The target is a bacterial protein containing an NAD-dependent epimerase/dehydratase domain. Its binding site is a largely nonpolar helical surface, edged by charged residues and flanked by loops.

Target sequence: MLSSATVYGPQPGNDNFLTEESPLLGSERFPGIRDLVEVDMYAQQYMWKHPDVDTVILRPVHIVGPTVRNAPSTYLRLPRPWTLAGFDPMVQLIHEEDVARVLALALRPGVRGVFNVCGPGELPLSAVLRELGRAPIPVPHLIARPLLDKLFQYRLAGFPSAELDHVQFLCTVDGTRAERELAFRPAYTLRETIRSVLGEVPPRIQLVPHGSQGAGSQGAA

Starting minibinder, 67 residues: EEDEEDFSLDEFEEEFKKASPEYADRMDEYKDDPELFKKLDDLFANLILSGQIYLFDLLLNVLEEER

Predicted complex (target, then binder):
Amino acid sequence: MLSSATVYGPQPGNDNFLTEESPLLGSERFPGIRDLVEVDMYAQQYMWKHPDVDTVILRPVHIVGPTVRNAPSTYLRLPRPWTLAGFDPMVQLIHEEDVARVLALALRPGVRGVFNVCGPGELPLSAVLRELGRAPIPVPHLIARPLLDKLFQYRLAGFPSAELDHVQFLCTVDGTRAERELAFRPAYTLRETIRSVLGEVPPRIQLVPHGSQGAGSQGAA
Amino acid sequence: EEDEEDFSLDEFEEEFKKASPEYADRMDEYKDDPELFKKLDDLFANLILSGQIYLFDLLLNVLEEER
């Protein structure tokens, strides 16, 4: 099962690099995250009730790449992304192909459990935006949350205000379990992962046609 | 927006059902491993419902690369 590191939720505090044993606090303010937290918890309950089944829960950090169109990827594609003035959180990203590789590892016989899946290292948001050549718009913290709440209420903004907690607070995860137990190693560097948002990094997984029968199944979207 | 999302999800599911024969051919190579085949089938459903079917394409490419 594919989950997300967002299930942990951003938290005020000094804890960095949340482990797989960390509580799932992501549901408090964002309904889409709440549903994901519930699915993750159901899968954990299933794993506990059925120890004879090899259940794997993967919690990747934000997935980026030439194909993916999720909320973080859409944000990074903005030429003038907003930021919270005075806050520069650490960001973890993983390339979409690296997620596919860890999925393949998770399908191997005898693999079971919960795994954070990290790309190579982390950077402050400002450094990520600078690598992408973005010109961010700083917004004062005191007005950003109420404004986004109102815009989300009218469905005018692309992000609910709960996403502000990701900008405000450190929320990084520890991926060493996947490195040790799955032998997972990202194929893309952090710079390559970031730049893949713009399509500037060639894919490492070769898209080989499967004769005439396989050609259509290569469509990613 | 929710009405548009519900309608788009139904259309999205139909588009993937039309493509399912092509995925079925690629998955057919794993029929001799029923445990892996079930995991792939369950993952396919999970990725469709989460709107991440592009990961299934990439996964199949990885598995074929390992052959």

On the target, V99, A100, L103, A104 and L107 form the nonpolar surface, with E96, E97 and R101 alongside. The target's loops supply M1, L2, T67, V68, I205 and L207, among others. The binder faces this site with helices 3 and 4. Every structure and binding effect described here comes from computation rather than experiment. Each variant is compared with its parent, the best design up to that point.

## Variant 1: L63->N

With L63->N, the design is expected to be a much weaker binder. The parent's L63, in helix 4, rests against target A104, whereas the variant cannot be placed reliably on the target. A polar amide probably suits this nonpolar contact poorly.

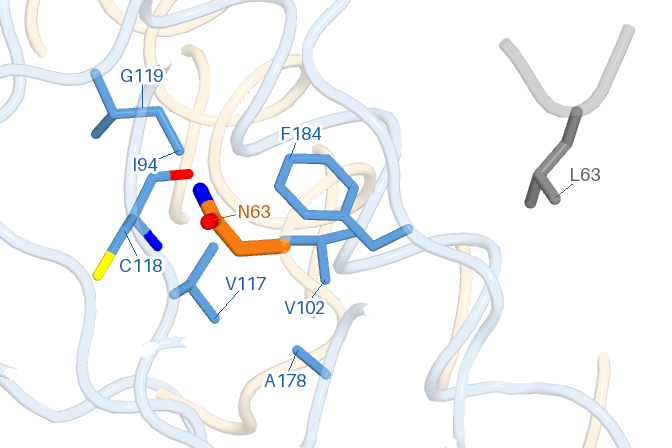
L63->N is overlaid on the parent's pose, with the old side chain gray, the new one orange and target residues, including I94, V102 and V117, blue. The close-ups each come from a single predicted structure, whose polar contacts are dashed; some don't hold up in repeat predictions, and the text doesn't count them.

## Variant 2: E22->T, L58->G, L59->F

Combining E22->T, L58->G and L59->F weakens predicted binding sharply. In the parent, L58 lies against target E96 and E97, L59 meets target L103, A104 and L107, and E22 makes no lasting contact. The variant's binding mode is uncertain. Glycine may loosen helix 4 and phenylalanine may crowd the interface, but their effects cannot be separated.

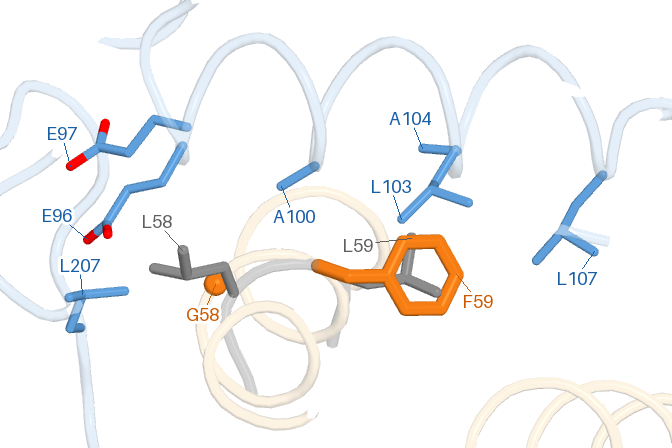
L58->G and L59->F are shown with target E96, E97, L103, A104 and L107.

## Variant 3: R26->N

The R26->N variant is expected to be a weaker binder. In helix 2, a glancing contact with target Q218 gives way to packing against target H210. Binder L40 and V62 also gain contacts with target L107 and A104, respectively. These gains do not explain the decline.

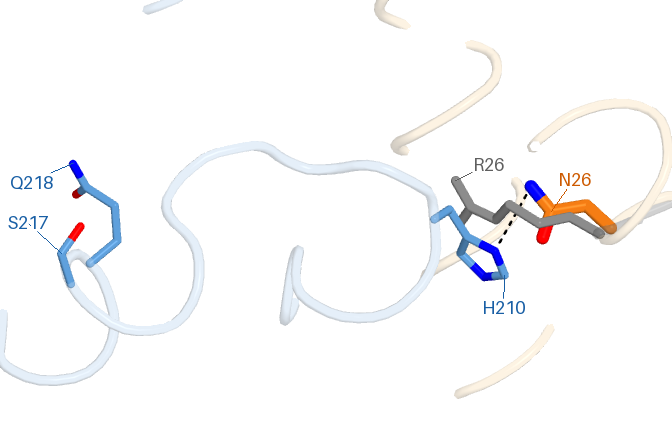
R26->N appears with target H210, S217 and Q218.

## Variant 4: Y54->W, E65->K, E66->M

Together, Y54->W, E65->K and E66->M are expected to give a weaker binder. Tryptophan keeps the tyrosine's contacts with target V68 and E96 but loses T67. Lysine removes the salt bridge to target R101 and only grazes target R204, while binder position 66 still just brushes target A104. The charge reversal is a plausible cause, though it is not isolated, and new contacts from binder L55 to target A100 and L103 do not compensate.

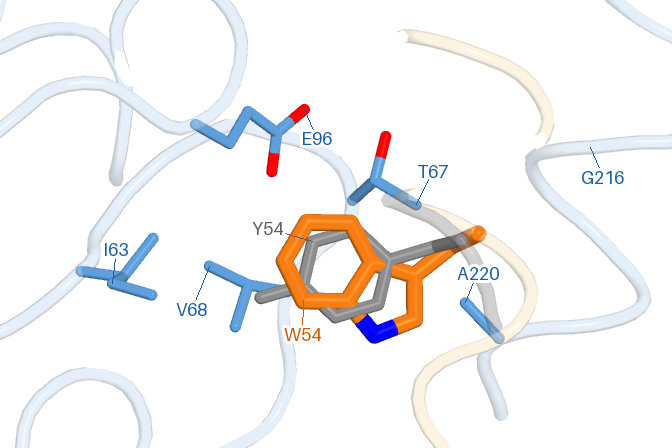
Y54->W is shown with target I63, T67, V68 and E96.

## Variant 5: N46->Q

The N46->Q variant is expected to be a stronger binder and becomes the parent. In helix 3, the original asparagine hydrogen-bonds to the backbone of target L2. Glutamine preserves that bond and also packs against target M1 and L2. Its extra methylene probably provides the reach to do both.

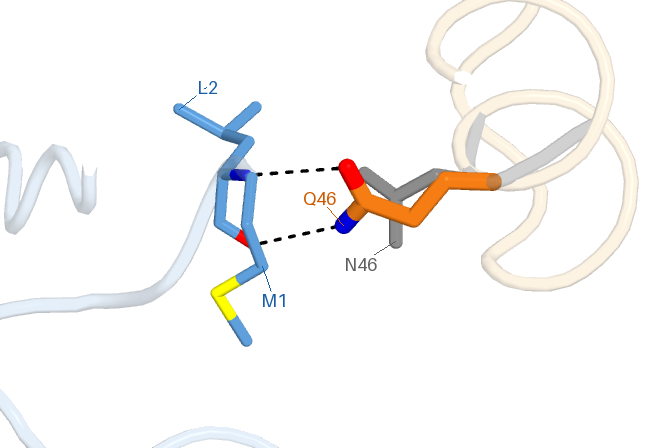
N46->Q appears beside target M1 and L2.

## Variant 6: L58->I

L58->I leaves predicted binding about the same and is not retained. Isoleucine maintains the contacts with target E96 and E97 and adds A100, while binder E35 no longer sits near the like-charged target D54. Either aliphatic side chain appears adequate here.

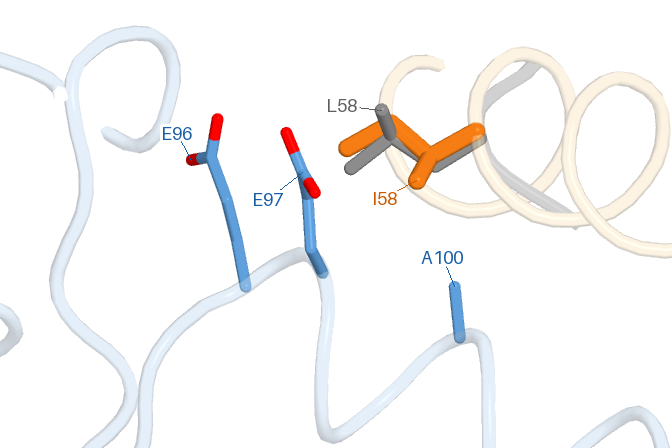
L58->I is shown with target E96, E97 and A100.

## Variant 7: L43->F

A weaker binder is expected from L43->F. Both side chains reach from helix 3 to target L103, so the larger ring adds no new partner, and binder N61 loses its contact with target L207. The added bulk may disturb how the helices sit on the site.

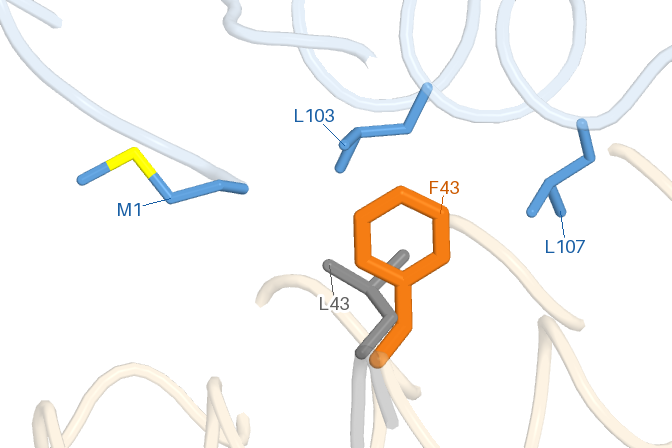
L43->F appears with target M1, L103 and L107.

## Variant 8: E1->S, E2->Y, N61->K

With E1->S, E2->Y and N61->K, the design is expected to be a stronger binder, and all three mutations pass into the new parent. Binder positions 1 and 2 have no persistent target contact before or after. In helix 4, N61 touches target L207, whereas K61 spans I205 and L207. Binder L58 also gains both of these partners, while V62 loses I205. Lysine's long aliphatic stem plausibly suits this nonpolar loop, although removing two negative charges may also contribute.

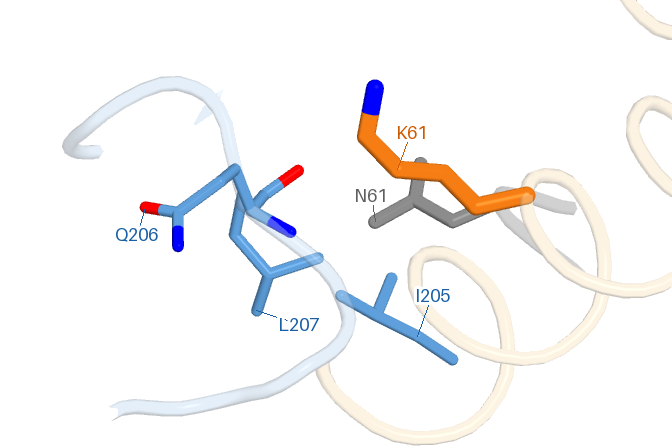
N61->K is shown with target I205, Q206 and L207.

## Variant 9: L59->W

L59->W is expected to produce a far weaker binder. The parent's leucine sits among target L103, A104 and L107, and no dependable bound arrangement emerges with tryptophan. The indole is probably too large for this space.

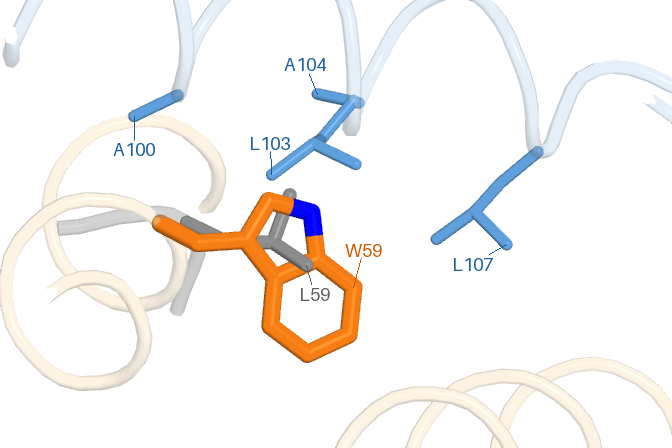
L59->W appears with target A100, L103, A104 and L107.

## Variant 10: K39->T

Predicted binding weakens with K39->T. Both residues contact target L107 from helix 3, so the contacts offer no clear explanation. Lysine's length or charge may matter, as may threonine's lower helix propensity.

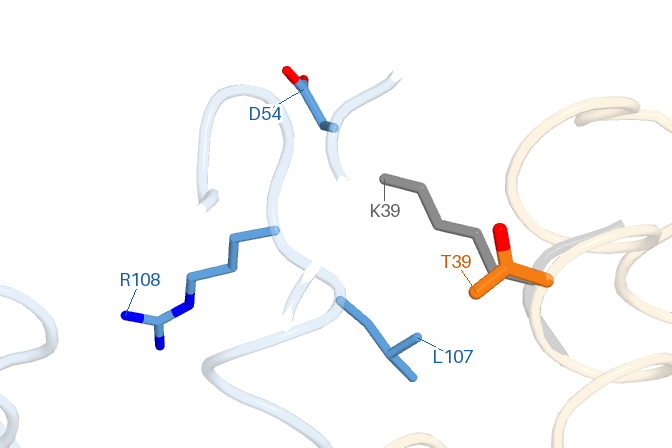
K39->T is shown with target D54, L107 and R108.

## Variant 11: E5->Y

The E5->Y variant is expected to bind about as well as the parent, which stays in place. Neither side chain at this loop position engages the target consistently. Binder V62 regains contact with target I205, without evident benefit.

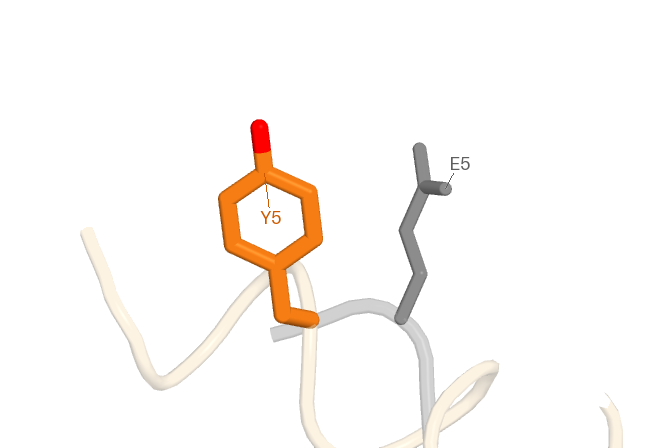
E5->Y is shown with no target residue near enough to draw.

## Variant 12: E4->F, E5->Y, L59->A

The combination of E4->F, E5->Y and L59->A is expected to make a weaker binder. Binder position 4 remains unengaged, and Y5 only skims target R69, N70 and A71. Alanine reduces the leucine's packing to faint contacts with target A100, L103 and A104. The binder shifts: its L36 leaves target L107, its L58 reaches target A100, and its E66 forms a salt bridge with target R108. Underfilling at position 59 is a likely cause, since E5->Y alone is neutral, but E4->F cannot be excluded.

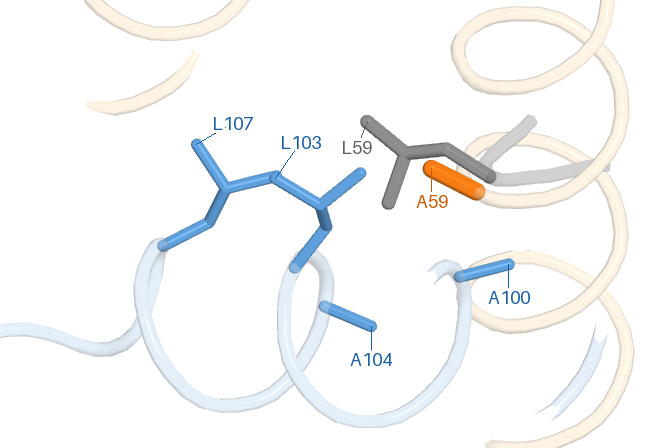
L59->A appears with target A100, L103, A104 and L107.

## Variant 13: L47->Q

A much weaker binder is expected with L47->Q. In both parent and variant, this helix 3 residue makes only marginal contact with target L2, leaving the large effect unexplained. Leucine may help hold the binder's own helices together.

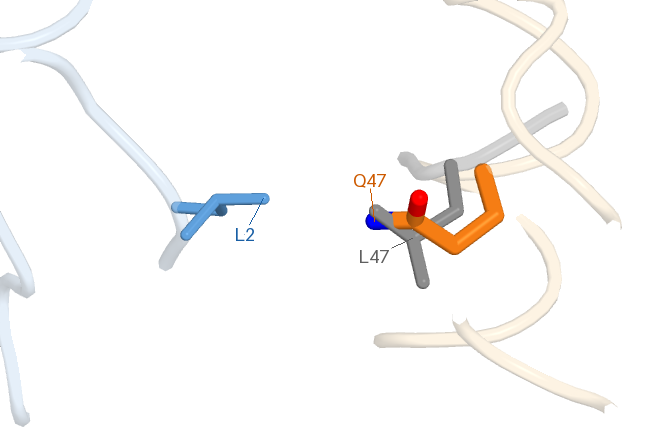
L47->Q is shown beside target L2.

## Variant 14: L43->F, L58->K, K61->R

L43->F, L58->K and K61->R together weaken predicted binding. K58 forms salt bridges with target E96 and E97 but gives up I205 and L207, and R61 has no stable target contact. In the shifted complex, F43 meets target M1, L103 and L107, binder L55 gains target E96, and binder V62 loses target A100. The new charge pairs may not repay the lost nonpolar packing, although L43->F is already unfavorable alone.

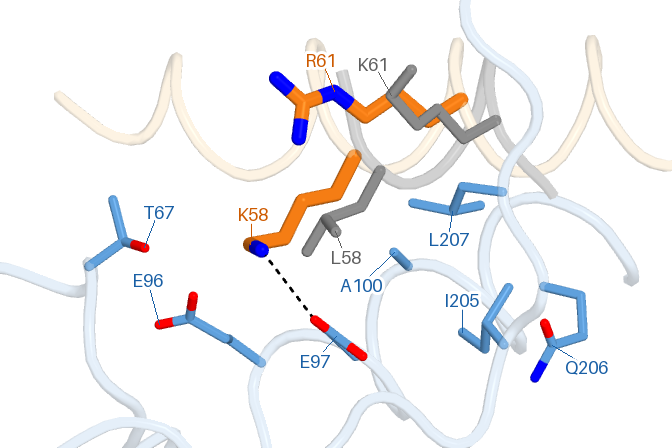
L58->K and K61->R appear with target E96, E97, I205 and L207.

## Variant 15: Q46->V

The Q46->V variant is expected to be a weaker binder. Valine loses both the packing against target M1 and L2 and the backbone hydrogen bond, consistent with a short side chain that lacks an amide. Binder L58 and K61 also lose target L207, while binder K39 gains a hydrogen bond to the backbone of target L107.

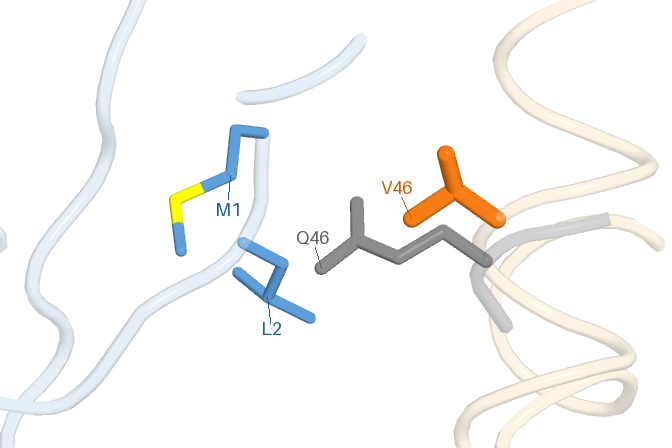
Q46->V is shown with target M1 and L2.

## Variant 16: L40->Q

Predicted binding falls steeply with L40->Q. The parent's L40, in helix 3, only brushes target L107, yet the variant has no reliable placement on the target. So light a contact hardly accounts for the loss, which may instead reflect a role for leucine in the binder's core.

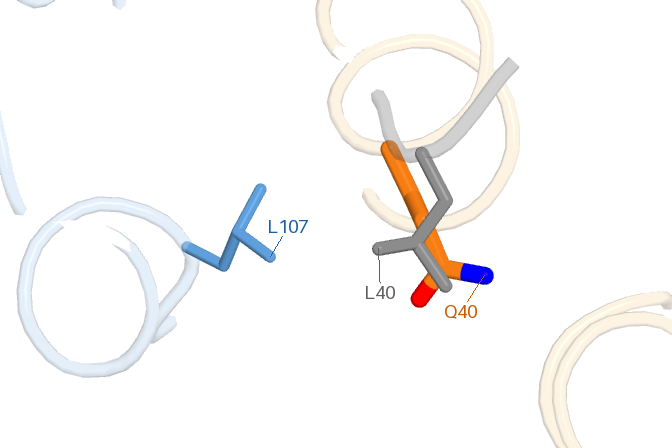
L40->Q appears beside target L107.

## Variant 17: L36->M, Y54->L, L55->I

With L36->M, Y54->L and L55->I, the design is expected to be a far weaker binder. M36 and I55 preserve the contacts with target L107 and V99, respectively. L54 retains target T67 but loses V68 and E96. Removing the aromatic ring is the most visible change, though no mutation here is tested alone.

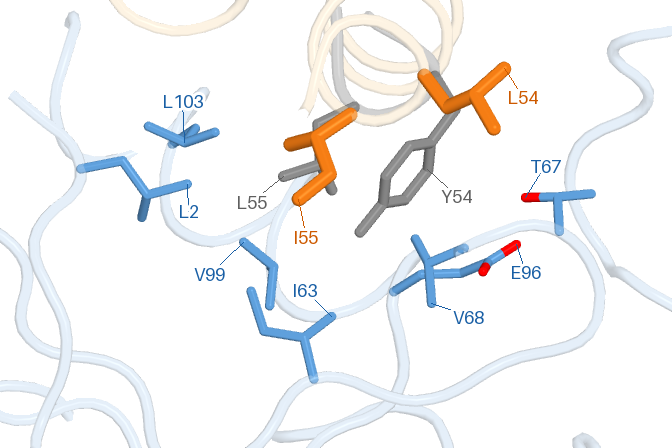
Y54->L and L55->I are shown with target T67, V68, E96 and V99.

## The final design and what the target favors

The best design is variant 8, which carries E1->S, E2->Y, N46->Q and N61->K. It is expected to be a much stronger binder than the starting design, and its interface is modelled with confidence.

Final sequence: SYDEEDFSLDEFEEEFKKASPEYADRMDEYKDDPELFKKLDDLFAQLILSGQIYLFDLLLKVLEEER

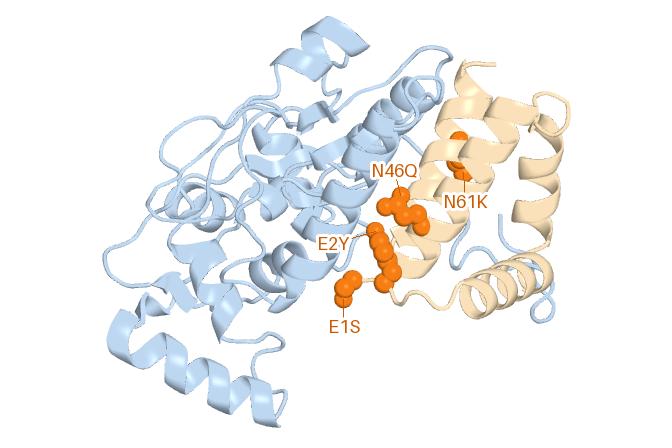
The final complex shows the target in pale blue and the binder in pale orange, with side chains that differ from the start as orange spheres.

The predictions favor medium-sized aliphatic side chains over the target's helical surface from V99 to L107, supplied by binder L36, L43, L55, L59, V62 and L63, with K39 alongside. Size appears especially important at binder position 59, where every variant with a larger or smaller residue fares worse, although only tryptophan is tested alone.

Around this center, the predictions favor glutamine at binder position 46, which both packs against the target's N-terminus and hydrogen-bonds to its backbone. Binder position 58 accepts leucine or isoleucine, and in the final design L58 and K61 cover target I205 and L207. Binder Y54, against target T67, V68 and E96, also appears worth keeping, though the evidence for Y54 and K61 comes from combined mutations.

The predictions disfavor polar amides in place of binder L40, L47 or L63, even where target contact is light, as well as aromatic bulk at positions 43 and 59 and short, branched residues at 39 and 46. Variants that gain salt bridges while losing nonpolar packing are also expected to be weaker binders.